The target is ATP synthase subunit delta from Bacteroidota, possibly a single domain of it.

Target sequence: MVTSKITNRYAKSLLDLAIEKNQLNDCYNDLINVEKVCSESSDFTMMLKSPIVNTNKKLTILNSIFKKRISKLTFSFIEIITKKKREPLLHAISKNFLELFKEHHKIISASVTTTIPLDKDLRNKIVSFVKNSLDSKVELDEKINEDILGGAIIKIGDFQLDNSVKKQLNELKNTYSKNLFTKNL

Starting binder sequence: DDDDEEFELSEETLERLKRVAAELYAAYREAGGTPASMRELIASLRRRADSEDELKVMVILILYLLIFDDQ

This is the structural model for those sequences.
Amino acid sequence: MVTSKITNRYAKSLLDLAIEKNQLNDCYNDLINVEKVCSESSDFTMMLKSPIVNTNKKLTILNSIFKKRISKLTFSFIEIITKKKREPLLHAISKNFLELFKEHHKIISASVTTTIPLDKDLRNKIVSFVKNSLDSKVELDEKINEDILGGAIIKIGDFQLDNSVKKQLNELKNTYSKNLFTKNL
Amino acid sequence: DDDDEEFELSEETLERLKRVAAELYAAYREAGGTPASMRELIASLRRRADSEDELKVMVILILYLLIFDDQ
């Protein structure tokens, strides 16, 4: 997604305000919900972008969806951007805010893909290990993918280890002659 | 953009990191896999890495070992 200069300015303004009001974590959770509504409802995003729906009608709709589900700070921000005719950018602003939040907290993205779930104690040990090793908050995304046939795929930031059974079978072609030589002699 | 990831460790460096990670994990297991030995493992990883990229690679290698050796 390409972030516009306007989108970044609004997202940064909300981040700075939420920090000043000591409501940053609440605002983050609110923008997760806002982004989810935008991504799951094309009708909602079409309404926001419509030139036919007037500002008051858009505010009424926004009030009915969000006022009781998000904080007053976050809802007031949505009202302000709507009155300034920037509501078509709400989805992009929410995505940009979430990225700025992660940058502000130095959160490391980590993922582990296996064929069966990790048990709870192991999952907690993994999160603690990564957090303490990298001195960062960790967002662990556990994925289950039976198509890898076994083993694991582990990613931290831009680095990945694919030690899946599927990958190992593909690599046998590269070592095929060595295995045959060793095994048949 | 060539769609390539920004992962540029030489094959020689990667093999060194694999040996270091295995060595440190073995020491962790020989010490009983306790919280104290985990703290020592983490401290050793941070000392032995020449860059943050090397540290991340060794952390990934240790994660793999934790998932498949501790179960």

All structures and effects on binding described here are computed predictions, not laboratory measurements.

## Round 1: I60A

What happens when I60, in the binder's third helix, shrinks to alanine?

Result: The variant scores about level with the starting binder, which remains the working design. I60 rests against the target's strand residues I154, I156, F159 and L161, whereas alanine reaches only F159. The binder's D53 and K56 also lose touch with target F159, and its V59 with target I156. Giving up this much hydrophobic packing would usually carry a cost, and the contacts do not explain why none appears.

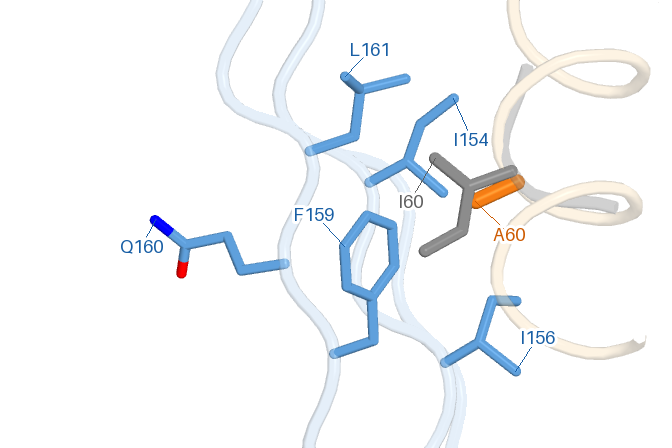
I60A near target I154, I156, F159 and L161, with the old side chain in gray, the new one in orange and target residues in blue. Each close-up shows one of several predicted models, with close polar atoms joined by dashes; the text follows the consensus of the predictions, so the two can differ.

## Round 2: V57A

Does it matter if V57, in the same binder helix, becomes alanine?

Result: The score hardly moves, and valine stays. V57 lies against target F159, while alanine makes no lasting contact with the target. Several other binder residues also touch that ring, which may make this one contact dispensable.

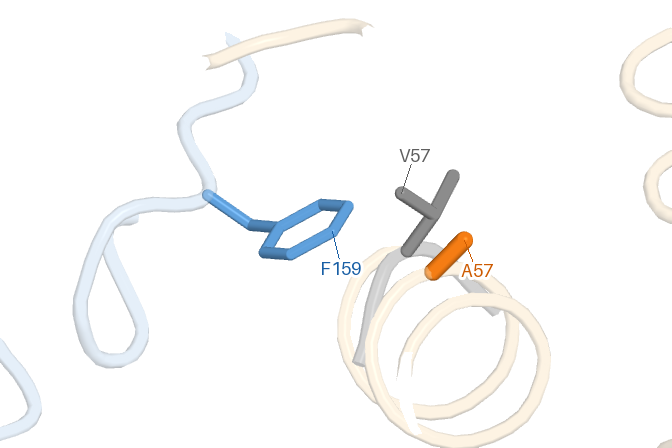
V57A beside target F159.

## Round 3: Y64N

How does the binder fare with a small polar asparagine in place of Y64 in its third helix?

Result: Y64N scores above the working design and takes its place. Tyrosine spreads across target A152, I154, L161 and N163. Asparagine keeps the L161 contact and forms a hydrogen bond with N163. The binder also shifts: its L9 meets target F159, its I67 leaves target L118, and its D70 settles against target L122, close to the like charge of target D119.

An amide can both donate and accept hydrogen bonds, so it plausibly suits N163 better than a bulky ring does. The new seating of the binder may contribute as well.

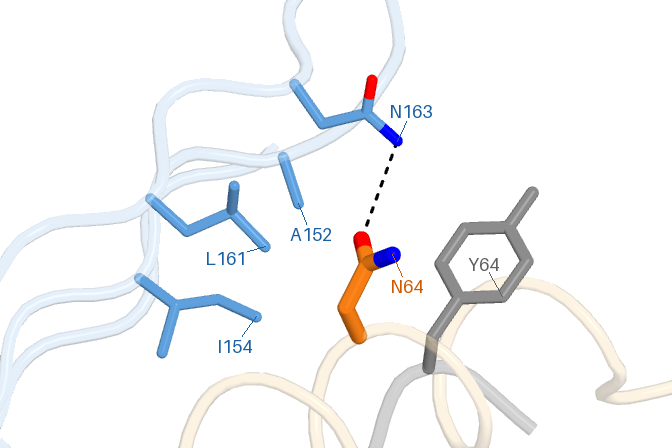
Y64N with target A152, I154, L161 and N163.

## Round 4: E8Q

What follows from removing the negative charge of E8, in the binder's opening loop, with glutamine?

Result: The two versions score much the same, so E8 is retained. Neither side chain holds a steady contact with the target in this comparison, and the charge appears to matter little.

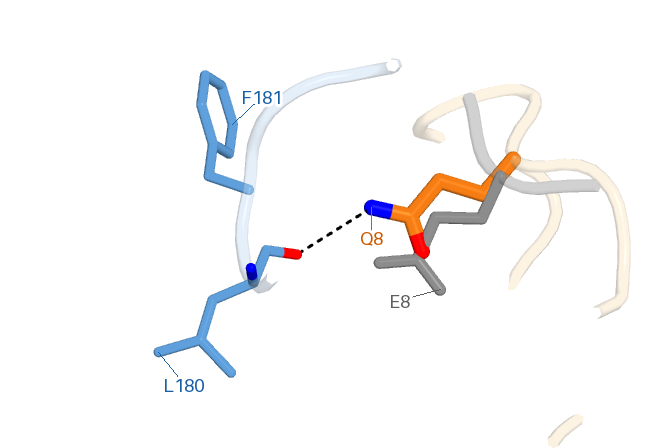
E8Q with target L180 and F181, the old binder overlaid on the new pose.

## Round 5: F7W

What is the effect of enlarging the binder's loop residue F7 to tryptophan?

Result: F7W scores on a par with the working design and is not adopted. Phenylalanine only grazes target K183, and tryptophan finds no stable partner. A larger ring probably adds little without a surface to settle on.

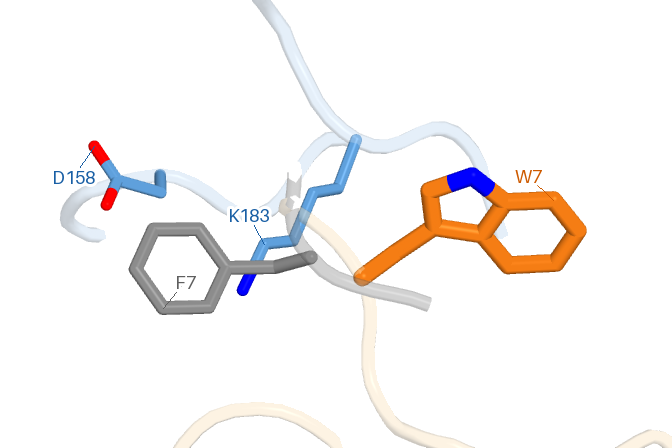
F7W with target D158 and K183.

## Round 6: L45I

How does exchanging L45 for its isomer isoleucine, in the binder's second helix, affect the design?

Result: There is no real change in score, and leucine remains. Both side chains lean on F129 in the target's helix. This spot seems to accept either shape of hydrocarbon against the aromatic ring.

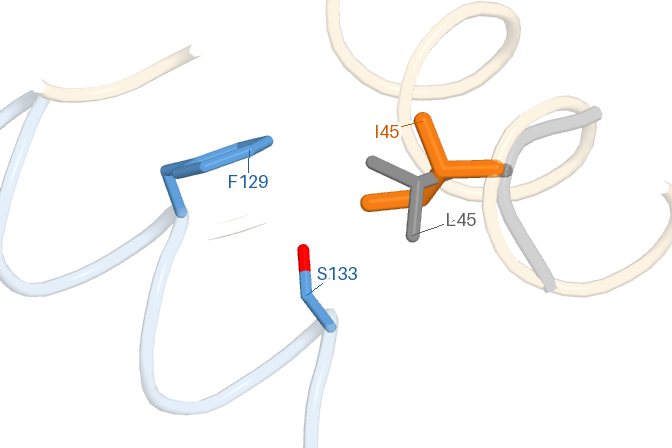
L45I near target F129 and S133.

## Round 7: L63I

What does the same exchange do at L63, in the binder's third helix?

Result: This variant scores above the working design, so I63 is carried forward alongside N64. Leucine sits between the target's helix and strands, touching I126, F129, V130 and I154. Isoleucine keeps all of these except V130. Meanwhile, binder I67 returns to target L118, and binder L9 lets go of target F159.

Isoleucine is similarly hydrophobic but branches closer to the backbone. That shape may fit this groove better and help seat the end of the binder's helix, although the contacts alone do not settle the reason.

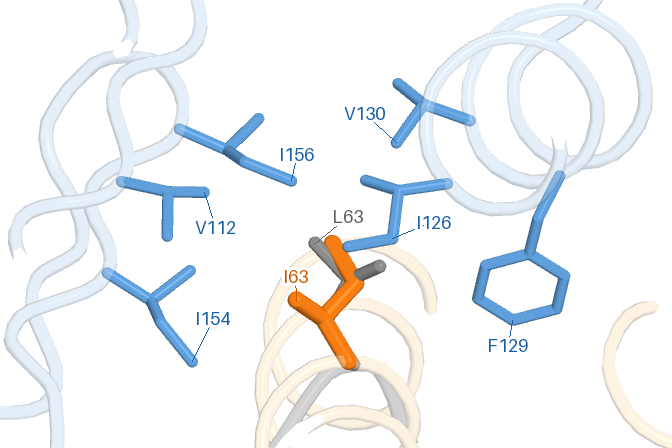
L63I among target I126, F129, V130, I154 and I156.

## Round 8: F7L

What happens if the binder's loop residue F7 gives up its ring for leucine?

Result: Scoring neither above nor below the working design to any real degree, F7L is set aside. In the current pose, phenylalanine just brushes target F159, and leucine has no persistent contact. Together with the tryptophan variant, this suggests that position 7 contributes little to predicted binding.

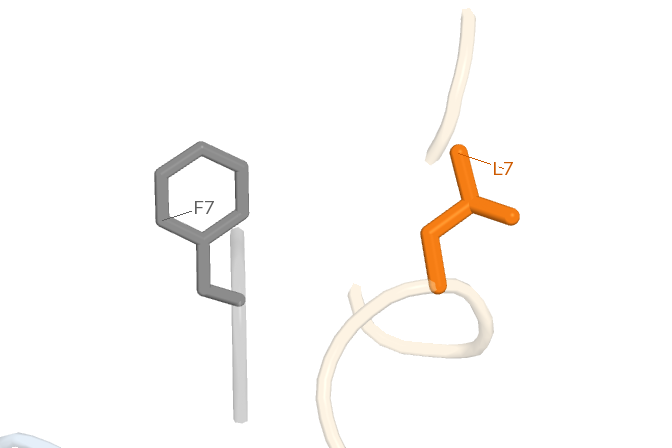
F7L with the old binder overlaid on the new pose and no target residue near enough to be drawn.

## Round 9: I42S

How does a small polar serine compare with I42 in the binder's second helix?

Result: It scores about even with the working design, which keeps isoleucine. I42 contacts target F129, N132 and S133. Serine loses F129 but still touches the other two and hydrogen-bonds to S133. As the pose adjusts, binder R46 trades its hydrogen bond to the backbone of target S133 for simple packing against that residue, and binder V59 meets target L134. The gains and losses may roughly cancel at this partly polar edge.

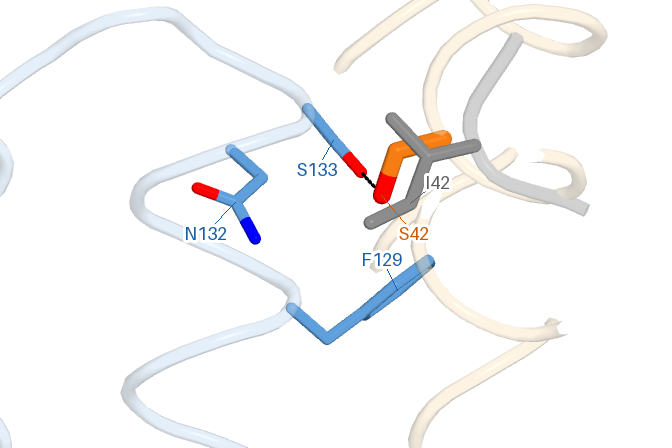
I42S beside target F129, N132 and S133.

## Round 10: I63R

What comes of placing arginine at position 63 of the binder's third helix?

Result: I63R scores far below the working design and is discarded. Isoleucine nestles against target I126, F129 and I154. With arginine, the prediction yields no reliable placement of the binder, so no new contacts can be described. The likely cause is a long, charged side chain in a hydrophobic groove, where it would have to shed water without a compensating partner. Leucine and isoleucine both avoid that penalty.

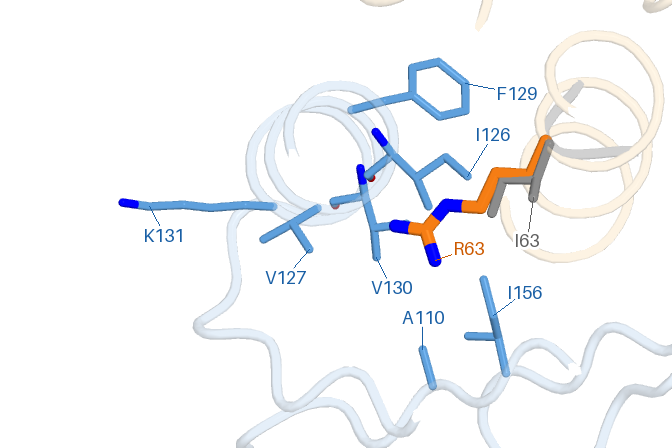
I63R overlaid on the earlier design's pose, near target I126, F129, V130 and I156.

## Round 11: I62V

Does trimming I62 to valine, in the binder's third helix, make a difference?

Result: The score is essentially unchanged, and I62 stays. Valine lies against target F129 just as isoleucine does, so the extra carbon appears unnecessary for that contact.

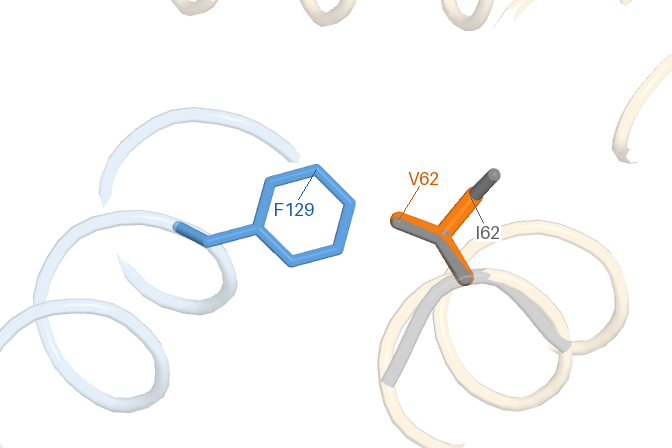
I62V beside target F129.

## Round 12: Y28D

How does the design respond when Y28, in the binder's first helix, becomes a negatively charged aspartate?

Result: Y28D scores in line with the working design and is not carried forward. Tyrosine makes only glancing contact with target K125. Aspartate could in principle pair with that lysine, but it forms no steady contact, perhaps because it is too short. Elsewhere, binder L66 takes over from binder M38 in touching target K125, and binder I67 gains target I154, with no evident net effect.

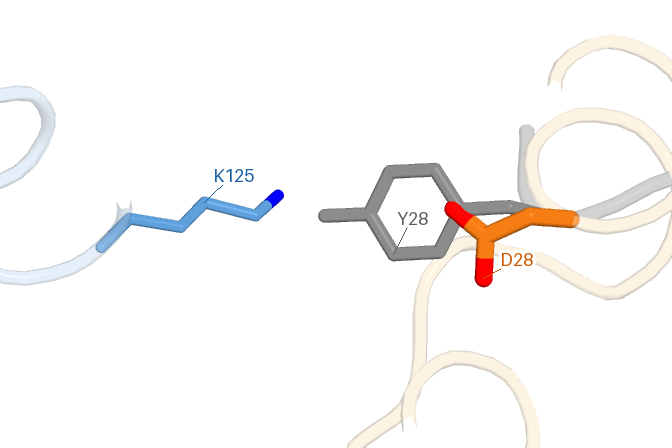
Y28D near target K125.

## Round 13: E52R

What does reversing the charge of E52, in the binder's third helix, do to the design?

Result: The arginine variant scores above the working design and succeeds it, adding R52 to I63 and N64. Glutamate has no lasting contact with the target. Arginine packs against target L134, hydrogen-bonds to its backbone, and makes another hydrogen bond to target S136 in the loop that follows.

Its length and hydrogen-bond donors probably let it grip the end of the target's helix, where backbone carbonyls are often available. Glutamate cannot donate to such groups.

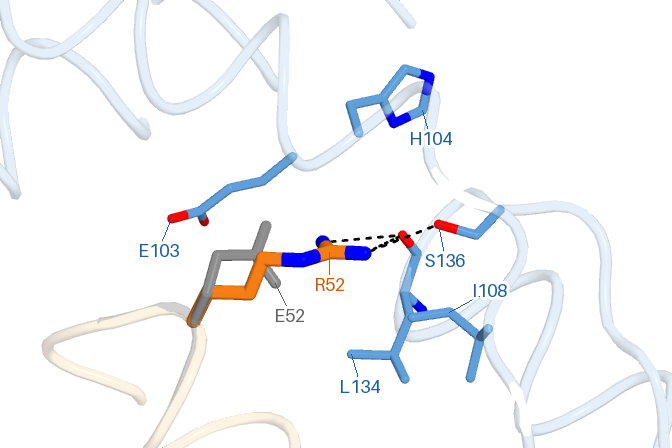
E52R with target E103, H104, I108, L134 and S136, the old binder overlaid on the new pose.

## Round 14: D2S

What changes when D2, in the binder's acidic opening loop, becomes serine?

Result: D2S ends up scoring much like the working design, so aspartate remains. Neither residue engages the target consistently, which probably explains why losing the charge has so little effect.

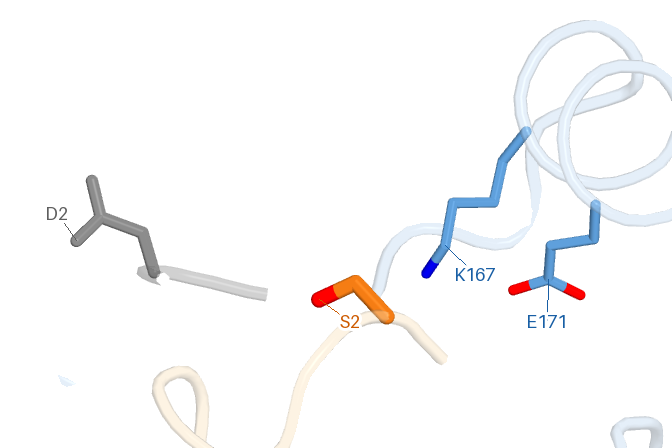
D2S with target K167 and E171, the old binder overlaid on the new pose.

## Round 15: M38L

How does branched leucine compare with flexible M38 in the binder's second helix?

Result: The two score about equally, and methionine is kept. M38 touches target K125 and F129, while leucine touches only F129. The contact with the lysine seems to add little to predicted binding.

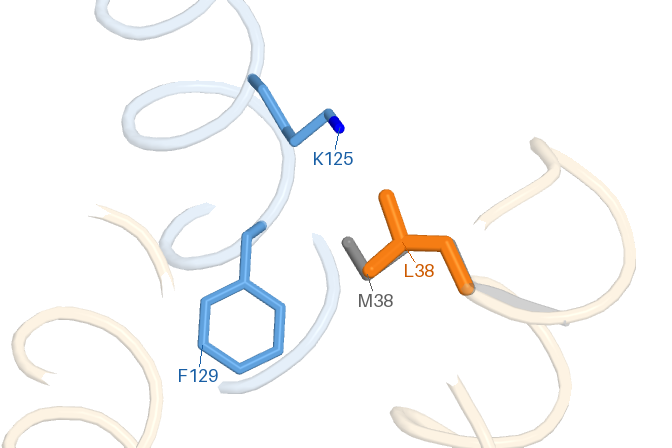
M38L beside target K125 and F129.

## What the target wants

The best design overall carries E52R+L63I+Y64N. It scores far above the starting binder, and its interface is predicted with confidence.

Final binder sequence: DDDDEEFELSEETLERLKRVAAELYAAYREAGGTPASMRELIASLRRRADSRDELKVMVILIINLLIFDDQ

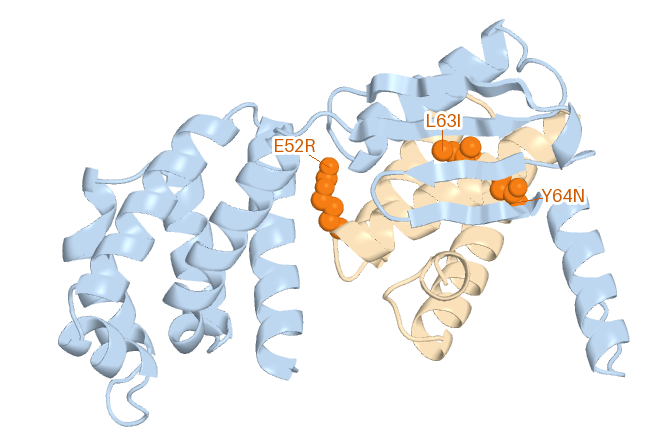
The whole final complex, with the target in pale blue, the binder in pale orange and the side chains that differ from the start as orange spheres.

The predictions favor a binder whose third helix lays hydrophobic side chains between the target's helix and strands. Binder position 63, facing target I126, F129 and I154, shows the strongest preference: isoleucine scores above leucine, and arginine far below isoleucine. Around it, binder M38, L41, I42, L45, V59 and I62 cover target F129, binder I60 lies on the strands, and binder I67 reaches target L118, I126 and A152. Similar hydrophobic residues are tolerated at positions 38, 45 and 62, as are alanine at 57 or 60 and serine at 42, though each was tried only on its own.

At the edges of this patch, the predictions favor polar side chains that reach a hydrogen-bonding partner. Asparagine at binder position 64 pairs with target N163, and arginine at binder position 52 holds the backbone of target L134 and bonds to target S136.

The main thing to avoid is a long, charged side chain in the hydrophobic groove. The replacements at binder positions 2, 7, 8 and 28 form no steady target contact and bring no predicted gain, so the predictions favor refining the shape of the core and the hydrogen bonds around it.